The binder, a nanobody, covered a surface of Nitrospira gluconokinase made up of a short strand and the helices and loops around it, where charged and nonpolar side chains lay side by side.

Target sequence: MVILLMGIAGAGKTTIGRQLAAALGWPFCDGDAYHSPANIDKLSRGIPLTDEDRGPWLARIHAAIREWVTRRESVVLACSVLKASYRRAVLDGHRDQVRIVYLKADRRLLQQRLAQRTGHFMGEALLASQCEILEEPADALVVDAGEPATAIVGQIRAALDV

Starting nanobody: QVQLVESGGGLVQPGGSLRLSCAASGFTFISYSMNWVRQPPGKGLEWVSGISMLGYDITYADSVEGRFTIIRDNDKKMVYLQMTSLKTEDTAVYYCAREDMIQSPDILLSLTVEGQGTQVTVSS

Predicted starting complex, target first:
């Protein structure tokens, strides 16, 4: 089983992902590790990616999920995949082996977290771009990103019976 | 060859402040999450703080949360640990560490600690 944590930057994908993986005894993978250095540089400066930039990243995530599913490995994966088309690309042929968890946060919470963690204004343009392209999943466990991390982890474990 | 060079340690009084620095080279720095770990006298390593590649996801051990701040500078390939309200139990050798792409449930097993560390001593 792969648990895919998705949400806008600042929603807590990595924080919740690490805590969930630790509680389950599963590996954790940050989907941003599959970006090119050029993509990471753009994102770290608050510059939104284009769909052309995302293509190779989505393909590498798909290959990782396929390998885990084929080997029957259990993994917690943090990956924004904000559009339905991105989710279809990474899940192609493996949807039944992946559980999507959407860390939902209101914009004020995201702005506060990004300002505290990245310092200046670099998060505002990125946040605006991500809010614009976000297509909320219909087939996901929705959790409130404003809750304490331990409560969110507990909710995910109970809902997914893990 | 992965190199991590820690600096900025020293002797301070309880309640004092220090800023630790870590200079990274020999790998594509921006592609890795980075962490601080510490080794108190006569004890094993303990994890202190982590920061994601993009700097958006920051975590702290309960014992340091609210007192320590982790910062990364991708242009300079630097990681910092701003420490305030220091306590005697913060006395340790501090190391920065590169995080593996796929993380073990035990974070310490997924960290590359290459440097000699920097000594922080909190004593009245």

All structures were models, and the effect of each mutation on binding was calculated rather than measured. Residues are numbered sequentially along each chain, not by an antibody scheme. Each trial was compared with its parent, the best design up to that point.

Trial 1 combined I30K and Y56D. Binder I30 had rested on target P37, I40 and D41, while Y56 touched target A9 and hydrogen-bonded to the L43 backbone and, through its own backbone, to R117. The pair was predicted to be neutral and was not kept. K30 added a salt bridge to D41, and binder Q103 gained a hydrogen bond to target R18. D56 kept only the R117 bond and sat near the like charge of target D32, so gains and losses may have cancelled.

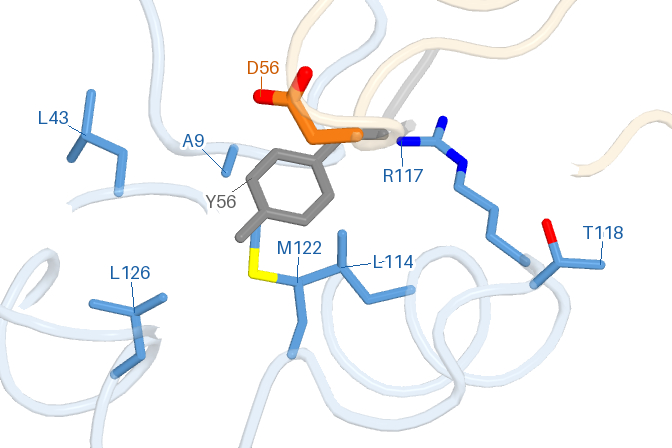
Y56D near target A9, L43 and R117, with the old side chain in gray, the new one in orange and target residues in blue. The close-ups each come from a single predicted structure, whose polar contacts are dashed; a bond that most other predictions lack is treated as absent in the text.

Trial 2 paired M101L with L111I. M101 had leaned on target A33, and L111 had no lasting contact. The variant ranked lower than the parent. It could not be placed reliably on the target, leaving no contacts to explain the loss.

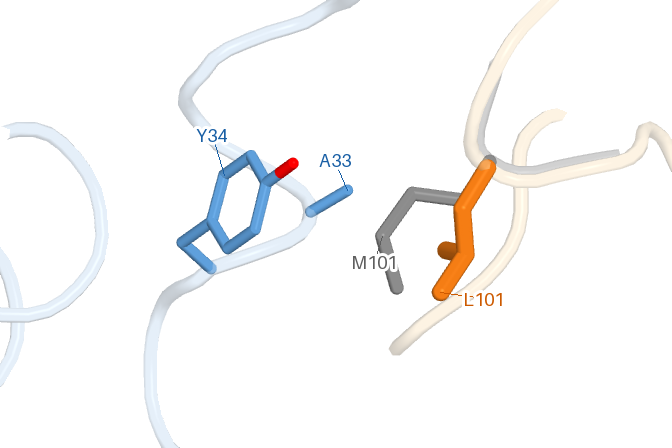
M101L beside target A33 and Y34.

Trial 3 introduced M53R, where methionine had lain against target D30, D32 and A33. The mutation was disfavored by the calculation. No dependable complex emerged, so it was unclear why a positive charge did not help beside these aspartates.

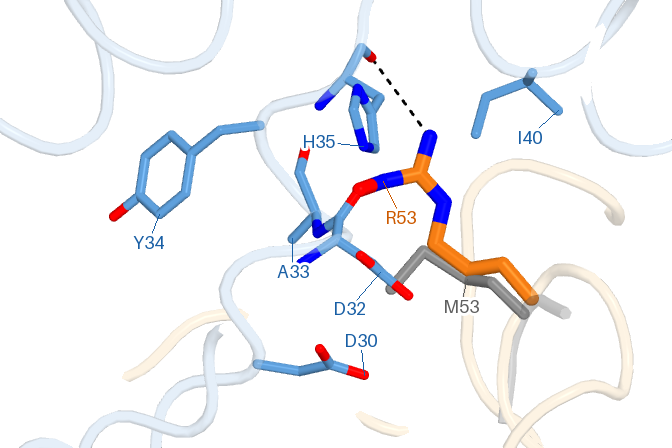
M53R with target D30, D32, A33 and I40.

Trial 4 combined M53R, at the same acidic patch, with Y56F, which removed the hydroxyl from the tyrosine that had touched target A9 and bonded to the L43 backbone. This variant was expected to be a stronger binder and became the parent. R53 formed a salt bridge with target D30 and lay along D32, A33 and I40. F56 nestled against target A9, L114 and L126, nonpolar neighbours suited to a plain phenyl ring, and kept the backbone bond to R117. Because M53R alone had ranked lower, either phenylalanine supplied the gain or the two mutations worked together.

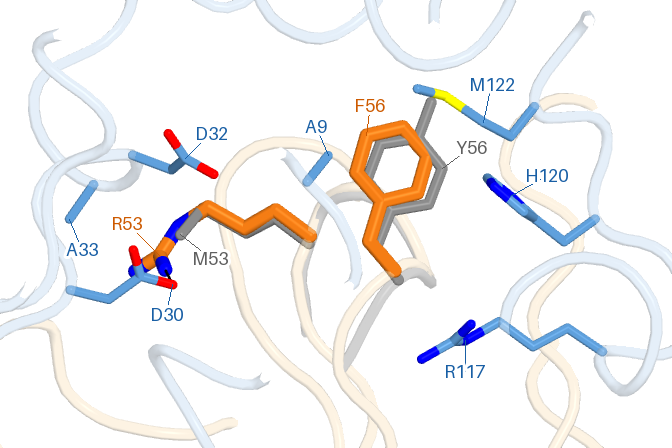
Y56F and M53R with target A9, D30, D32 and R117.

Trial 5 made R53H and F56Y, replacing the arginine paired with target D30 and the ring set against target A9, L114 and L126. The variant came out far behind in the prediction and had no trustworthy binding mode. Histidine, shorter and mostly uncharged, probably could not keep the salt bridge, although the restored hydroxyl may also have contributed.

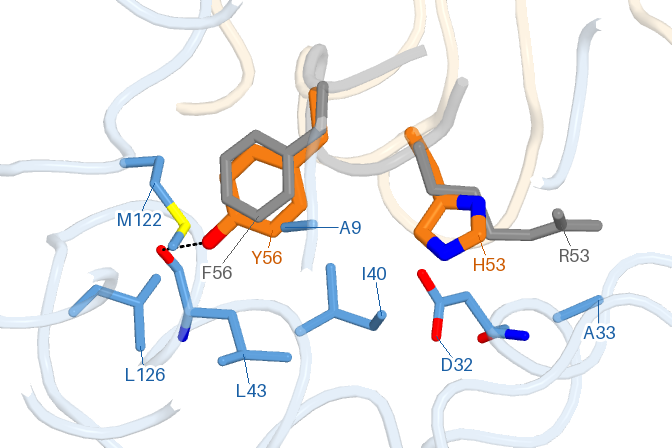
F56Y and R53H among target A9, D32, I40 and L126.

Trial 6 tested D57L at an aspartate that had touched and hydrogen-bonded to target T14. It was predicted to be strongly deleterious. The resulting complex was uncertain, but leucine cannot form that side-chain bond and may have been too bulky for this polar site.

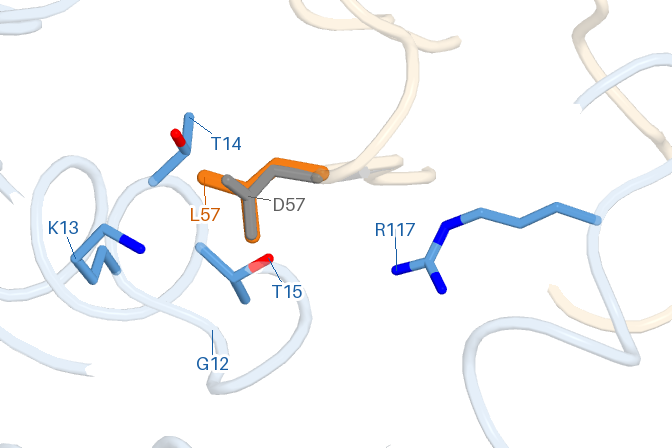
D57L, overlaid on the parent's pose, near target G12, T14 and T15.

Trial 7 joined T28I and M101L, at residues that had contacted target P37 and target A33 and Y34, respectively. The design ranked far lower, with no reliable placement. Both designs containing L101 had now fallen behind, which cast suspicion on leucine there, though it had not been tested alone.

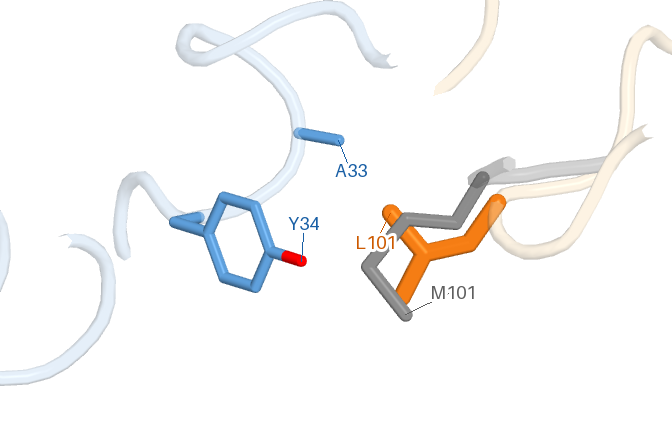
M101L next to target A33 and Y34.

Trial 8 introduced S31H, where serine had only grazed target P37. The variant was expected to be a much weaker binder. Its contacts could not be established, but the edge of the interface may have lacked room for an imidazole ring.

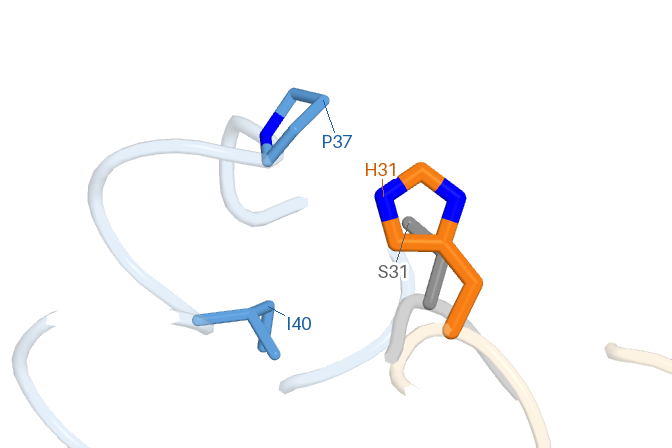
S31H near target P37 and I40.

Trial 9 combined R53L and M101F. R53 had bridged to target D30, and M101 had rested on target A33 and Y34. The calculation strongly disfavored the pair and gave no credible complex. Loss of the charge pair, crowding by the larger ring, or both could have been responsible.

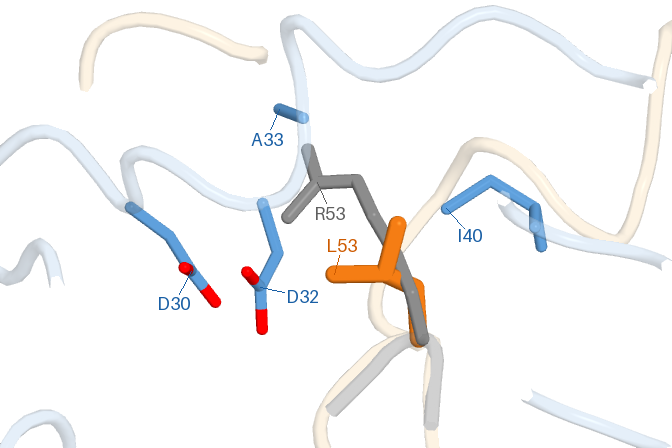
R53L facing target D30, D32, A33 and I40.

Trial 10 made Q103T. Glutamine had touched target R18 and F28, hydrogen-bonding to the former and pairing backbone to backbone with the latter. The mutation was predicted to be beneficial and was carried forward. T103 kept the backbone pairing and added another hydrogen bond to the F28 backbone. A short side chain securing this strand edge apparently outweighed the loss of the R18 contacts and of a backbone bond from binder G55 to target R117.

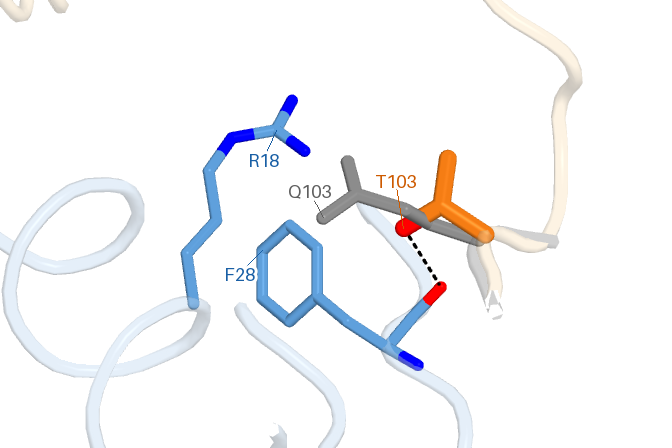
Q103T with target R18 and F28.

Trial 11 paired I58R with T103Q. I58 had lain against target R117, and T103 had held the target F28 backbone. The variant ranked far below the parent and could not be positioned with confidence. It undid the preceding gain and probably also set a positive charge beside R117, but these effects were not separated.

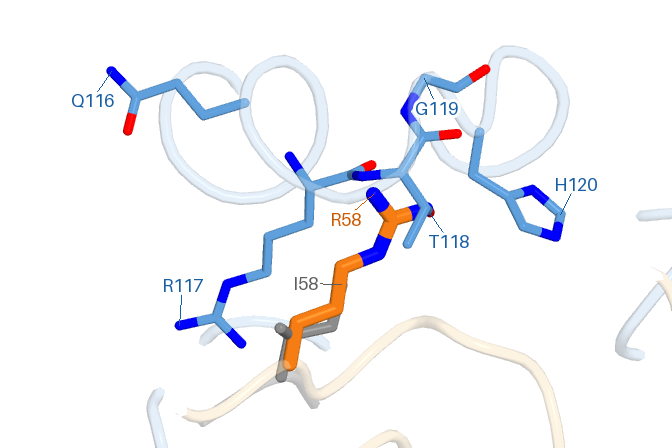
I58R, overlaid on the parent's pose, near target Q116, R117 and T118.

Trial 12 combined S52T and I58L. S52 had made no persistent contact, while I58 had touched target R117. The pair came out ahead in the prediction and formed the new parent. T52 now reached target T14, and L58 stayed against R117. The added methyl group may have filled a small gap, though a better fit of leucine was also possible.

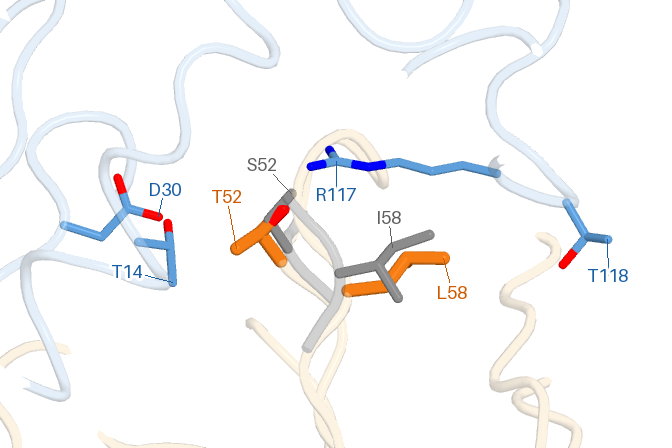
I58L and S52T with target T14, D30 and R117.

Trial 13 tested M101V, shortening the side chain that lay on target A33 and Y34. It was predicted to be neutral, and the parent was retained. Valine touched only A33, suggesting that methionine's full length was dispensable.

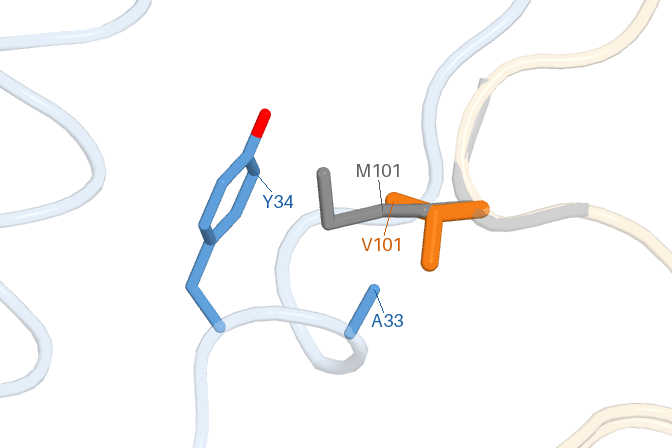
M101V beside target A33 and Y34.

Trial 14 made D100P together with M101V. D100 had no stable contact, and M101 had touched target A33 and Y34. The calculation favored this variant, and both mutations were kept. P100 also stayed off the target, while V101 now met both A33 and Y34. Since valine alone had been neutral, the gain pointed to proline, at least alongside valine. It may have stiffened the loop in a suitable shape.

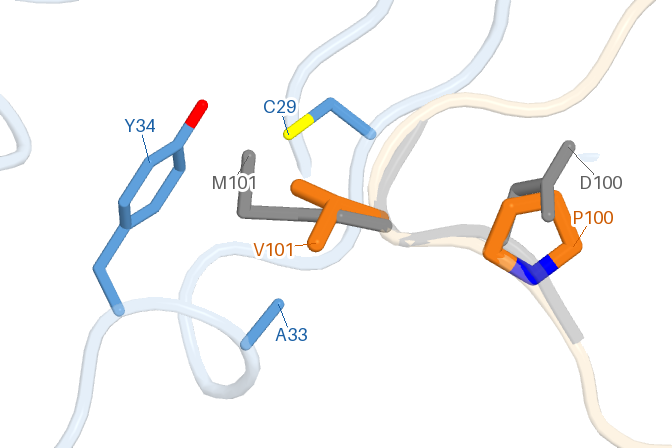
M101V and D100P near target C29, A33 and Y34.

Trial 15 paired T59V with I107M. T59 had rested on target T15, and I107 had only brushed target R18. The variant ranked about level with the parent and was not adopted. V59 preserved the T15 contact and M107 settled against R18, so the extra nonpolar contact seemed to offer little.

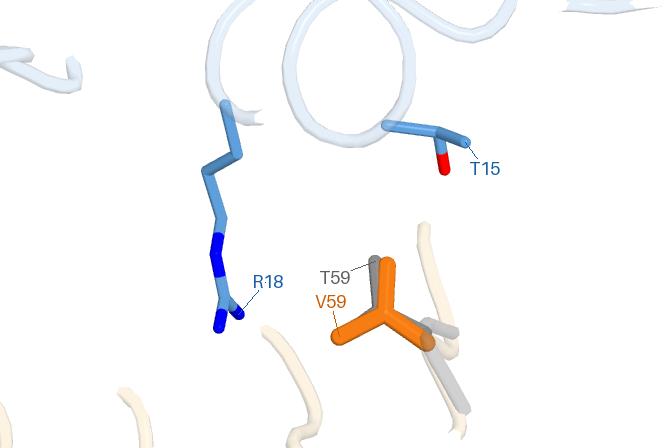
T59V with target T15 and R18.

The best design was that of trial 14, carrying S52T, M53R, Y56F, I58L, D100P, M101V and Q103T. It ranked far higher than the starting nanobody, and its interface was predicted with confidence.

Final nanobody: QVQLVESGGGLVQPGGSLRLSCAASGFTFISYSMNWVRQPPGKGLEWVSGITRLGFDLTYADSVEGRFTIIRDNDKKMVYLQMTSLKTEDTAVYYCAREPVITSPDILLSLTVEGQGTQVTVSS

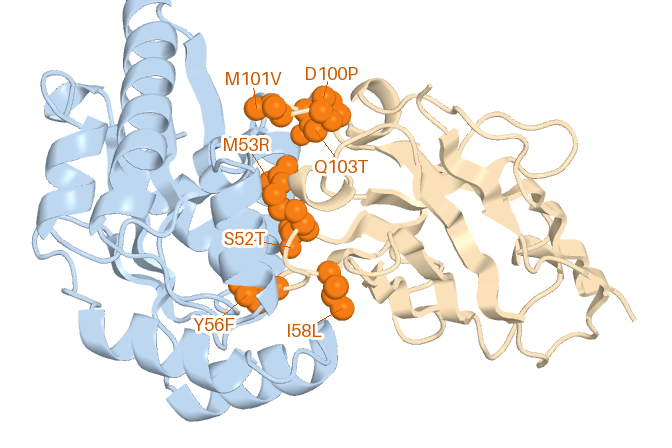
The final complex, with the target in pale blue, the binder in pale orange and side chains that differ from the start as orange spheres.

Overall, the predictions favored arginine at binder position 53, paired with target D30, when accompanied by phenylalanine at 56 against target A9 and L114. They also favored threonine at 103 to bond with the target F28 backbone, proline at 100 beside a compact valine at 101, and the combination of threonine at 52 and leucine at 58 against target T14 and R117. Unchanged binder residues completed the interface: D57 beside target T14, E99 in a salt bridge with target R18, I30 and L54 around target I40, and I102 on target C29 and W68.

The predictions disfavored leucine at binder position 57, histidine at 31, and arginine at 53 while tyrosine remained at 56. Histidine or leucine at 53, arginine at 58, and leucine or phenylalanine at 101 also appeared best avoided, though each was tested only alongside another mutation.